Engineer: The target is a helix-turn-helix protein from Lactobacillales.

Target sequence: MADIANLDTIKWLFNNKSGYKIAKDTGIAQSTISRFQTGETKLENMRFSHAIKLTNYAENIKKEHNL

Starting antibody Fv: VH: EVQLVESGGGLVQPGGSLRLSCAASGFTFGDHTMNWVRQAPGKGLEWVGEILSFLNRGTTHYAESVKGRFTISRDDSKNSLYLQMNSLKTEDTAVYYCARLTYEKLPNGRVIQYLDPWGQGTTVTVSS VL: DIVMTQTPLSLSVTPGQPASISCKSSQSLQYGDGNNLLNWVLQKPGQSPQRLIYEASNRFSGVPDRFSGSGSGTDFTLKISRVEAEDVGVYYCMQLADNPTFGQGTKLEIK

Predicted starting complex, target first:
């Protein structure tokens, strides 16, 4: 996978999975996910490594869409 | 045709073990999160656990009622999902279904999620 | 885990009459910009569950328009405007935002 961060993909993820589930699946701390999901912390302030991880996680989910 | 077929159910005594299988066909099995869901006689549906796709390292999660006793695995080369059940209890008596977690992109671009297909189920009876 | 609670657990309905099923979740299923991550499924007698409604109010292809879903946050409702014999079965609300969880089920019968 390319090392790409995509904010639109991350926003999709936050609209479709709980922060608890995202944390369990990615290993990112739930409190970190919660702060971004609630808007307490701005998405542009996200650590780049977390943004890549969340983008990749969401894109892997989307690969299951072919119908 | 997309299809899931469970097998391996039977009668076991409490404390025993049993291994269920779910054979998948008609889709790229390795790309999908797979789930086990059970239904006790006369009762509702209860999620048992999941195994994520190999792109997510095949991570597993379990319901508290089975954690430590049940193990989910997959063999993508055989398009097969497994449930190893150990230390069985009478309350584990149920029909066990496998189900695919599907993410579908709609024409308007929205991505939705649902469980489909479901297998026809395999019956596990835990009785002295 | 997100606990899903259905009422009633059983309905006996004269054909042609309406039916209404309530589902409540222990925490909001409204995620992000307002998605309500609630599905309804139907299990007909002797069959595996089948999909009915996604995101609280949207019918899957092939689902008759007499089925409608509504609600948001923690409170959801499934309505059948005129019950037909083929609607017999057990209805479950379900969420996939976290570990999948189901309501207890509502058994719909014809009287």
């Amino acid at each position: 996978m390319a090392d790409i961060a995509n904010l639109d993909t991350i926003k999709w993820l936050f609209n479709n999975k709980s922060g608890y589930k995202i944390a369990k699946d990615t290993g990112i701390a739930q409190s970190t996910i919660s702060r971004f999901q609630t808007g307490e912390t701005k998405l542009e302030n996200m650590r780049f490594s977390h943004a890549i991880k969340l983008t990749n996680y969401a894109e892997n989910i989307k690969k299951e869409h072919n119908l | 045709e997309v299809q899931l077929v469970e097998s391996g159910g039977g009668l076991v005594q409490p404390g025993g073990s049993l291994r269920l299988s779910c054979a998948a066909s008609g889709f790229t099995f390795g790309d999908h999160t797979m789930n086990w869901v059970r239904q006790a006689p006369g009762k509702g549906l209860e999620w048992v656990g999941e195994i994520l796709s190999f792109l997510n390292r095949g991570t597993t999660h379990y319901a508290e009622s089975v954690k430590g006793r049940f193990t989910i695995s997959r063999d993508d080369s055989k398009n097969s999902l497994y449930l190893q059940m150990n230390s069985l209890k009478t309350e584990d008596t149920a029909v066990y279904y496998c189900a695919r977690l599907t993410y579908e992109k709609l024409p308007n671009g929205r991505v939705i999620q649902y469980l489909d297909p479901w297998g026809q189920g395999t019956t596990v009876t835990v009785s002295s | 885990d997100i606990v899903m609670t259905q009422t009633p657990l059983s309905l006996s309905v004269t054909p042609g009459q309406p039916a209404s099923i309530s589902c409540k979740s222990s925490q909001s299923l409204q995620y992000g910009d307002g998605n309500n991550l609630l599905n309804w499924v139907l299990q007909k007698p002797g069959q595996s569950p089948q999909r009915l409604i996604y995101e609280a109010s949207n019918r899957f292809s092939g689902v008759p328009d007499r089925f409608s879903g509504s609600g948001s946050g923690t409170d959801f409702t499934l309505k059948i405007s005129r019950v037909e014999a083929e609607d017999v079965g057990v209805y479950y609300c379900m969420q996939l935002a976290d570990n999948p969880t189901f309501g207890q089920g509502t058994k719909l019968e014809i009287k």

Analyst: Every structure and outcome here is a computed prediction, with no binding measured.

Engineer: Numbering each chain sequentially, the first candidate combines VH Asp31Ser and VL Tyr31Phe. The aspartate rests against target Glu64, the tyrosine against target Ser18. Keep or toss, binding-wise?

Analyst: Either. Predicted binding is about the same, so the starting design remains our template. The serine still meets Glu64, and the phenylalanine keeps Ser18 while adding target Asn15. Neither the acid nor the tyrosine hydroxyl seems essential.

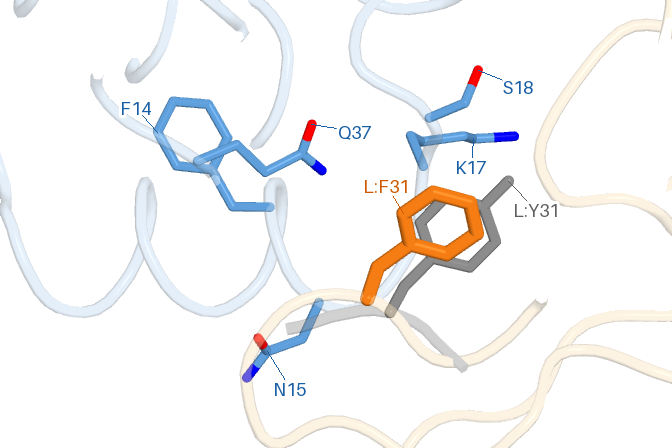
VL Tyr31Phe, with the old side chain gray, the new one orange, and target Phe14, Asn15, Lys17, Ser18 and Gln37 blue. Dashes in these pictures mark polar contacts in a single prediction; the discussion ignores those that don't recur across predictions.

Engineer: VH Tyr103 hydrogen-bonds to target Lys17 and lies against it, Ile61 and His65. Would Tyr103Leu be a step backward?

Analyst: Yes, predicted binding worsens. No reliable pose emerges, so the new contacts are unknown. Leucine lacks both the hydroxyl and the broad ring, and probably cannot span those target residues.

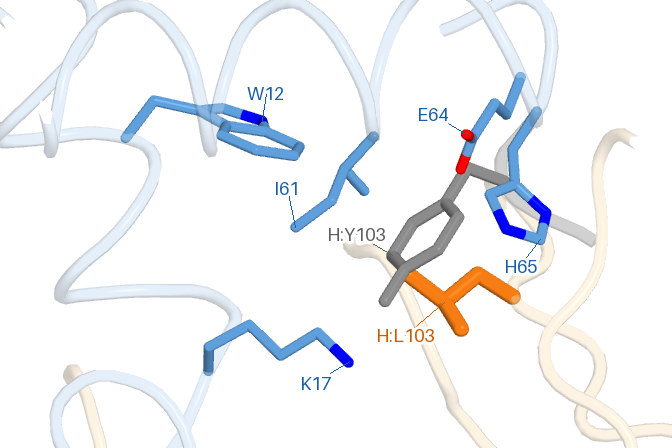
VH Tyr103Leu among target Trp12, Lys17, Ile61, Glu64 and His65.

Engineer: VH Asn56 touches target Tyr57, and the backbone of VL Asp33 hydrogen-bonds to target Asn15. Tell me if VH Asn56Phe with VL Asp33Lys compromises binding.

Analyst: Yes, modelled binding is compromised. The antibody cannot be placed with confidence, so the cause could be the bulky ring, the charge reversal or both.

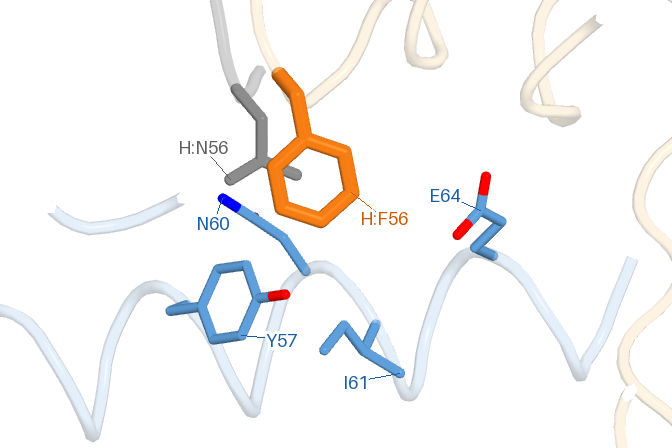
VH Asn56Phe near target Tyr57, Asn60, Ile61 and Glu64.

Engineer: Neither VH Arg57 nor VH Lys105 touches the target consistently. Should I prioritize Arg57Gly with Lys105Pro when choosing which binders to make?

Analyst: Yes, predicted binding rises greatly, and this becomes the template. The proline settles against target Leu67, while the glycine makes no lasting contact. The VH Asp31 backbone gains a hydrogen bond to target His65 and VH His61 reaches target Asp25, though VH Tyr103 stops packing against target Lys17. Proline may stiffen CDR-H3 while offering a nonpolar surface, and glycine may relax CDR-H2, but their contributions cannot be separated.

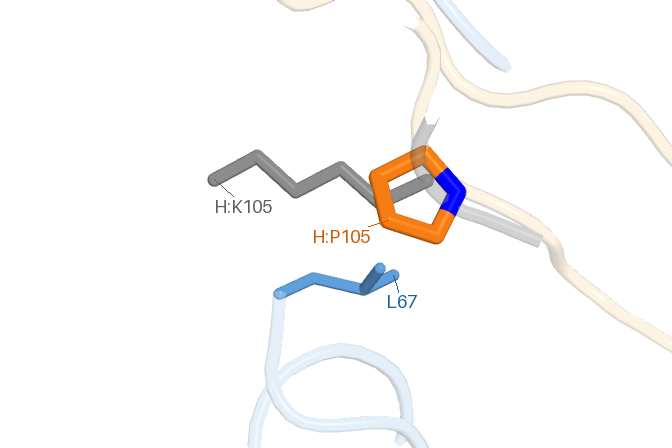
VH Lys105Pro beside target Leu67, with the old binder laid onto the new pose.

Engineer: VH Leu52 sits against target Asp25. Does Leu52Phe leave binding unchanged?

Analyst: No, computed binding drops sharply. There is no trustworthy pose to inspect, but a rigid ring may be too large for this spot in CDR-H2.

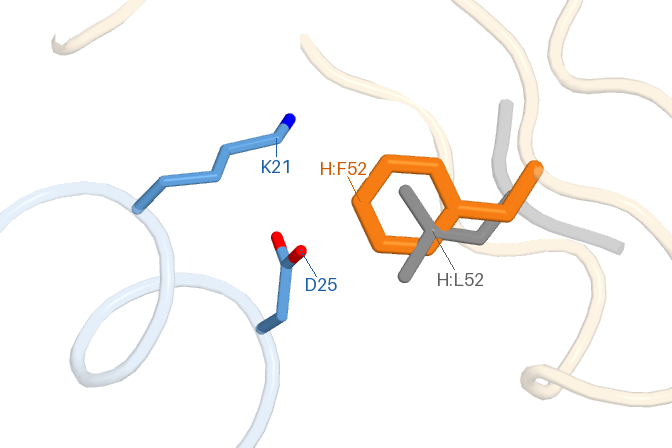
VH Leu52Phe near target Lys21 and Asp25.

Engineer: VH Val111 contacts target Trp12 and Leu67, and its backbone bonds to target Asn16. VL Gly32 grazes target Phe14 and Asn15. VH Val111Tyr with VL Gly32Thr: keep or toss?

Analyst: Toss; predicted binding worsens. The tyrosine keeps valine's contacts and adds a hydrogen bond to the target's Asn16 backbone, while the threonine bonds to its Phe14 backbone. VL Asp33 loses its bond to target Asn15, but given the gains, the contacts don't readily explain the decline.

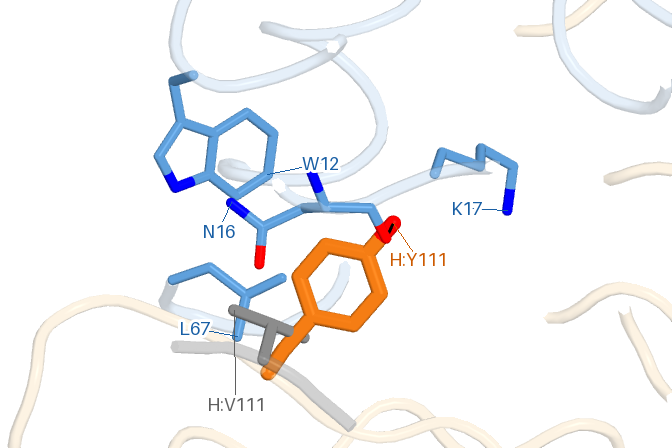
VH Val111Tyr among target Trp12, Asn16, Lys17 and Leu67.

Engineer: VL Ala97 hydrogen-bonds through its backbone to target Ser18. Would Ala97Met be a step backward?

Analyst: No, a predicted step forward, and it joins the template. Methionine preserves that bond and lays its side chain against target Ser18 and Tyr20, although VH His61 leaves target Asp25. The longer, flexible side chain probably covers aromatic surface that alanine cannot reach.

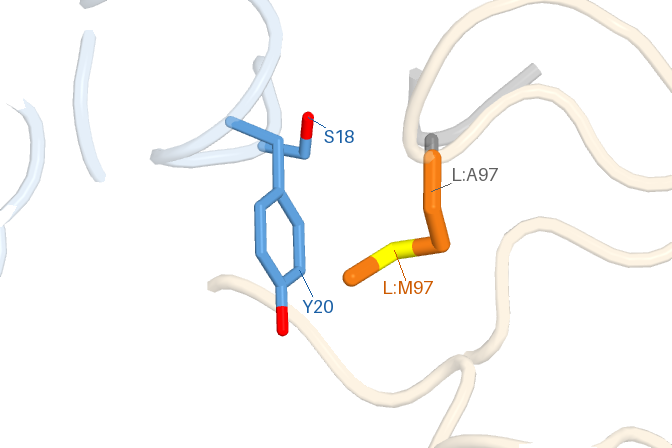
VL Ala97Met beside target Ser18 and Tyr20.

Engineer: VL Asp33 now only brushes target Asn15, and VL Leu96 has no stable target contact. Tell me if Asp33Asn with Leu96Gly compromises binding.

Analyst: It doesn't; it strengthens predicted binding, and both changes enter the template. The asparagine hydrogen-bonds to target Asn15, the glycine lightly touches target Ser18, and VH Gln113 gains packing against target Lys17. A neutral amide may suit Asn15, or removing the leucine may let neighbouring loops settle. Neither change can take the credit alone.

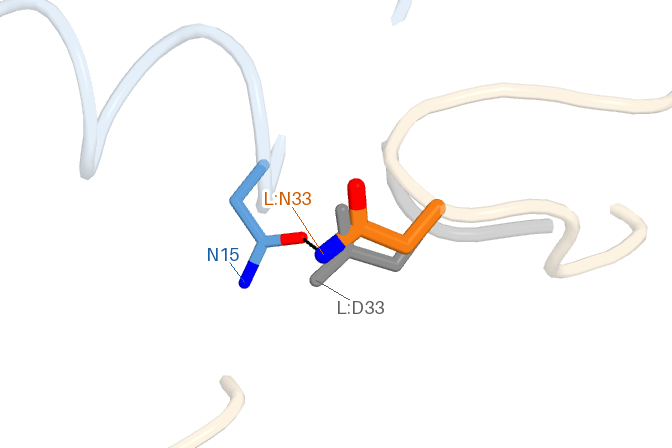
VL Asp33Asn beside target Asn15.

Engineer: Returning to VH Leu52, which rests on target Asp25, should I prioritize Leu52Arg?

Analyst: No, deprioritize it; expected binding falls steeply. Arginine forms a salt bridge with Asp25 but also brings its positive charge near target Lys21. Elsewhere, VH Asp31 loses its backbone bond to target His65. Repulsion may contribute, though the phenylalanine result suggests that size also matters here.

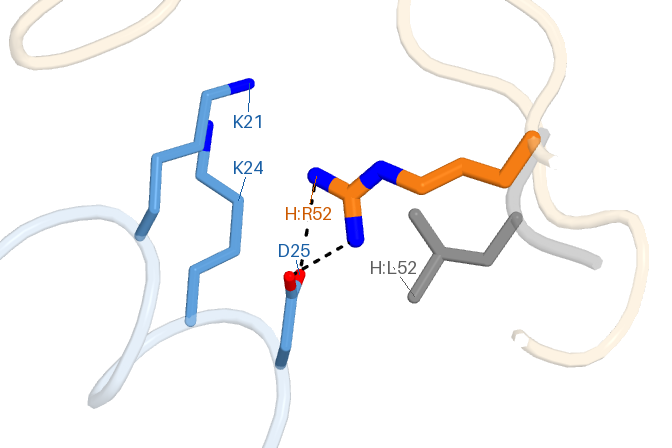
VH Leu52Arg near target Lys21, Lys24 and Asp25.

Engineer: VH Arg110 skims target Asn15 and Asn16, while VL Asn99 hydrogen-bonds to target Lys24. Does VH Arg110Glu with VL Asn99Gln leave binding unchanged?

Analyst: No, modelled binding goes down. The glutamate only grazes Asn16, and the glutamine brushes Lys24 without bonding. VL Asn33 also loses its bond to target Asn15, and VH Gln113 its packing against target Lys17. Glutamine's extra carbon may misplace the amide, though either change could be responsible.

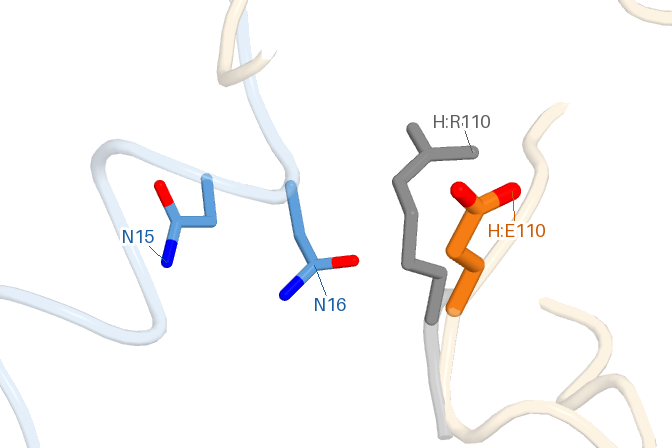
VH Arg110Glu near target Asn15 and Asn16.

Engineer: VH Ser53 hydrogen-bonds to target Glu64, and VH Val111 still meets target Trp12, Asn16 and Leu67. Ser53Asn with Val111Phe: keep or toss?

Analyst: Toss; predicted binding is much worse. The asparagine keeps the Glu64 bond, and the ring adds packing against target Asn16 and Lys17. However, VH Gln113 loses its bond to the Asn16 backbone, and VH Leu55 and Asn56 stop packing against target Glu64 and Tyr57, respectively. One or both larger side chains may be displacing their neighbours.

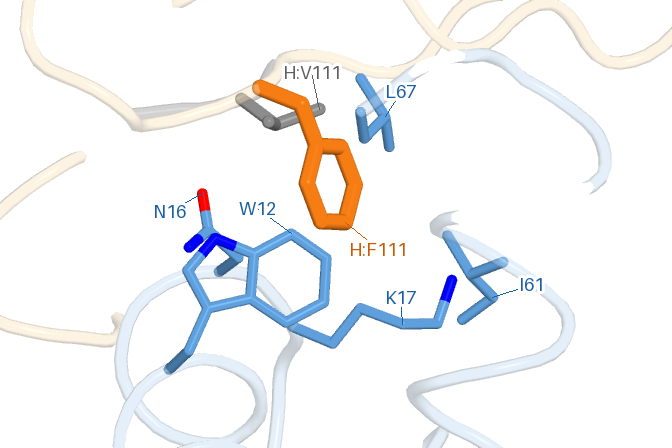
VH Val111Phe among target Trp12, Asn16, Lys17, Ile61 and Leu67.

Engineer: VH Asp31 lies against the similarly charged target Glu64 and bonds through its backbone to target His65. VH Gln113 hydrogen-bonds to target Lys17 and the Asn16 backbone. Would Asp31Ser with Gln113Glu be a step backward?

Analyst: No, the prediction is more like standing still, and the template stays. Serine keeps both contacts without the charge conflict. Glutamate makes a salt bridge with Lys17 but gives up the Asn16 bond, so gains and losses may cancel.

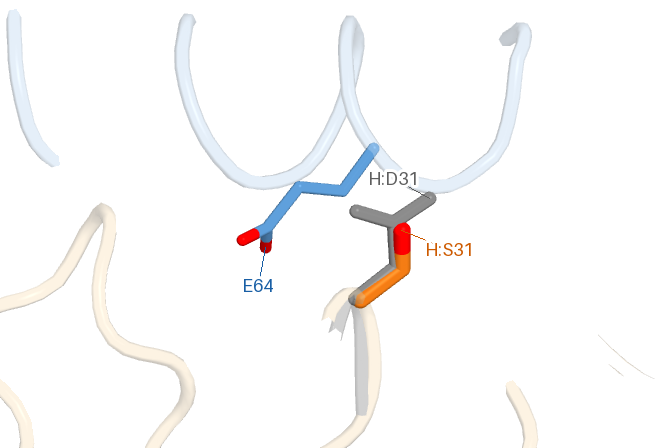
VH Asp31Ser beside target Glu64.

Engineer: Tell me if VH Arg110Ser with VL Asn99His compromises binding. The arginine brushes target Asn15 and Asn16, and the asparagine bonds to target Lys24.

Analyst: Yes, computed binding is compromised. Serine scarcely reaches Asn16, histidine loses the Lys24 bond, and VL Asp98 comes off target Tyr20. Both candidates that replace VL Asn99 lose its bond, which suggests it matters, but both also alter VH Arg110.

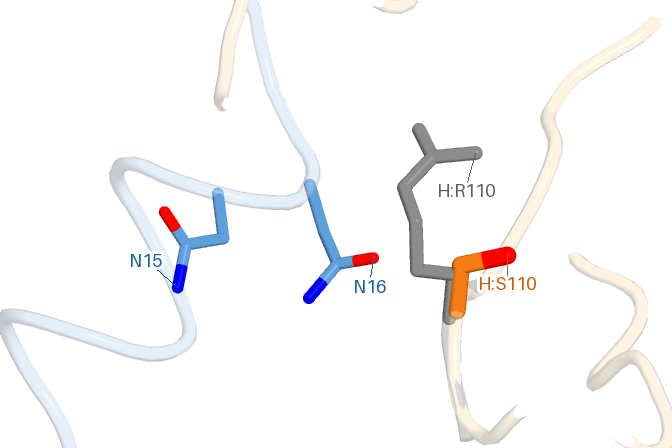
VH Arg110Ser near target Asn15 and Asn16.

Engineer: VH Val111 nestles against target Trp12 and Leu67, and VL Tyr31 now lies along target Asn16, Lys17 and Ser18. Should I prioritize VH Val111His with VL Tyr31Leu?

Analyst: No, predicted binding falls a long way. Leucine reaches the same residues as tyrosine, while histidine hydrogen-bonds to Trp12 but loses Leu67. VH Asp31 also shifts from target Glu64 and His65 to Lys63. A polar ring may suit valine's nonpolar site poorly, although the leucine could share the blame.

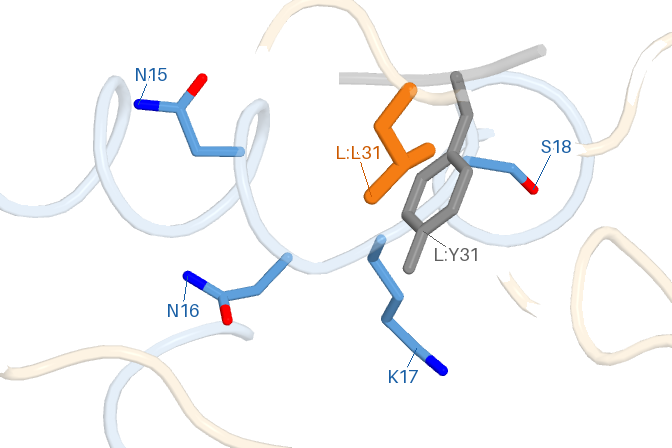
VL Tyr31Leu alongside target Asn15, Asn16, Lys17 and Ser18.

Engineer: VH Leu55 touches target Asn60 and Glu64, bonding to Asn60 through its backbone. VH Arg110 just reaches target Asn15 and Asn16. Does Leu55Asn with Arg110Met leave binding unchanged?

Analyst: Yes, essentially unchanged in the prediction, so neither is adopted. The asparagine keeps the backbone bond and hydrogen-bonds to Glu64, while methionine grazes Asn16. VL Asn33 loses its bond to target Asn15 without a net penalty. VH Arg110 appears replaceable, which points toward VL Asn99 as the cause of the earlier paired declines, without proving it.

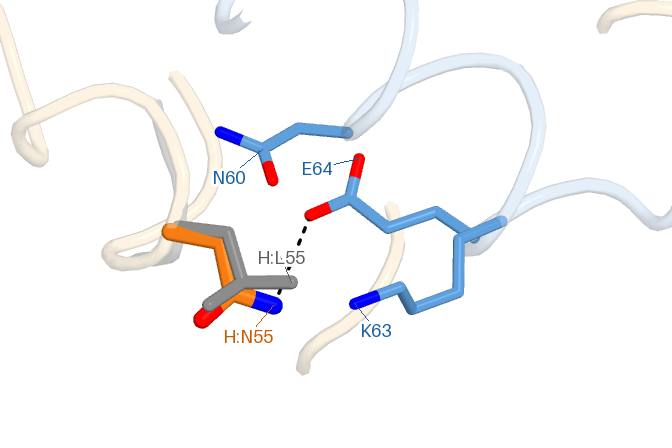
VH Leu55Asn near target Asn60, Lys63 and Glu64.

Engineer: VH Tyr103 bonds to target Lys17 and rests on target Ile61 and His65. VL Tyr31 covers target Asn16 through Ser18. VH Tyr103Trp with VL Tyr31Leu: keep or toss?

Analyst: Toss; modelled binding worsens greatly. Tryptophan touches target Trp12, Lys17, Ile61 and His65 but loses the hydrogen bond, and leucine retains only Ser18. The VH tyrosine's hydroxyl may matter, as Tyr103Leu also suggests. Yet both candidates carrying VL Tyr31Leu fare very poorly, so the cause remains uncertain.

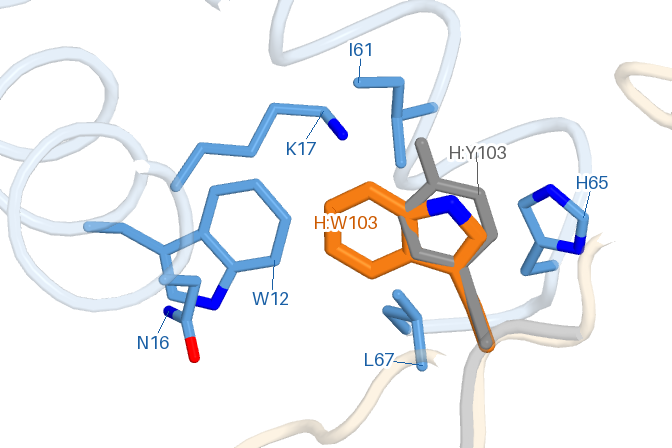
VH Tyr103Trp among target Trp12, Asn16, Lys17, Ile61, His65 and Leu67.

Engineer: VH His32 leans on target His65, and VH Ser53 hydrogen-bonds to target Glu64. Would His32Ser with Ser53Lys be a step backward?

Analyst: Yes, a large one for predicted binding. The new serine leaves His65 and only brushes Glu64. Lysine makes no salt bridge with Glu64, instead bonding through its backbone to target Asn60. VH Asp31 and Leu55 lose their backbone bonds to the target, suggesting that both loops shift unfavorably along its helix.

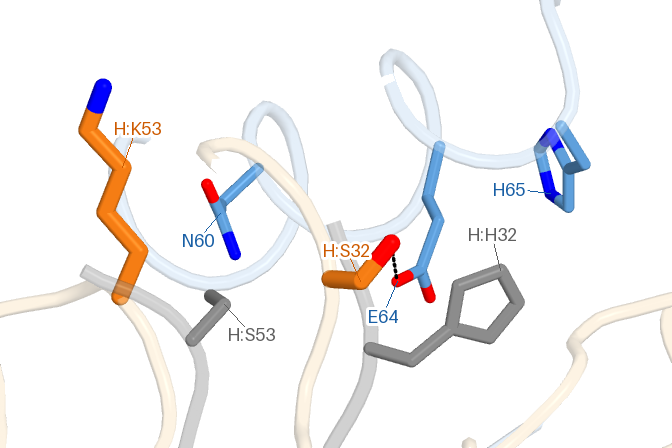
VH Ser53Lys and VH His32Ser near target Asn60, Glu64 and His65.

Engineer: Which design comes out best overall?

Analyst: The template carrying VH Arg57Gly and Lys105Pro with VL Asp33Asn, Leu96Gly and Ala97Met. It is predicted to bind far better than the start, with a confidently modelled interface.

Its sequence: VH: EVQLVESGGGLVQPGGSLRLSCAASGFTFGDHTMNWVRQAPGKGLEWVGEILSFLNGGTTHYAESVKGRFTISRDDSKNSLYLQMNSLKTEDTAVYYCARLTYEPLPNGRVIQYLDPWGQGTTVTVSS VL: DIVMTQTPLSLSVTPGQPASISCKSSQSLQYGNGNNLLNWVLQKPGQSPQRLIYEASNRFSGVPDRFSGSGSGTDFTLKISRVEAEDVGVYYCMQGMDNPTFGQGTKLEIK

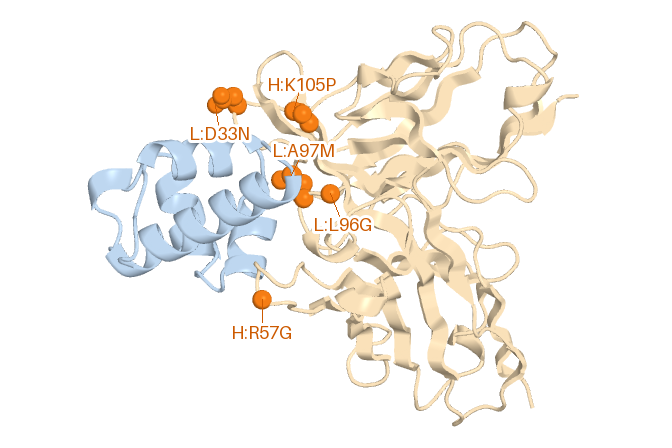
The whole final complex, with the target pale blue, the binder pale orange and the side chains that differ from the start as orange spheres.

Engineer: What does this target want from a binder?

Analyst: The predictions favor modest nonpolar side chains surrounded by well-placed hydrogen bonds. In VH CDR-H3, that means Val111 against target Trp12 and Leu67, Pro105 against the same leucine, and Tyr103 spanning target Ile61 and His65 while bonding to Lys17. That lysine also takes a polar partner at VH 113, where glutamine serves and glutamate seems tolerated. Elsewhere, they favor VH Leu52 at target Asp25, VH His32 at target His65 and a small hydrogen-bonding VH Ser53 at target Glu64.

In VL, they favor methionine at 97 against target Ser18 and Tyr20, an aromatic ring at 31, and asparagines at 33 and 99 for target Asn15 and Lys24. Glycines at VH 57 and VL 96 accompany gains despite little target contact. Salt bridges from VH Glu50 to target Lys21 and VL Asp98 to target Lys24 persist, though no candidate tests them.

The predictions argue most directly against phenylalanine or arginine at VH 52 and leucine at VH 103. Paired changes also caution against rings at VH 111, larger residues at VH 53 or VL 99, and leucine at VL 31. An added contact or salt bridge is no guarantee of better predicted binding, especially when neighbouring residues lose their hydrogen bonds.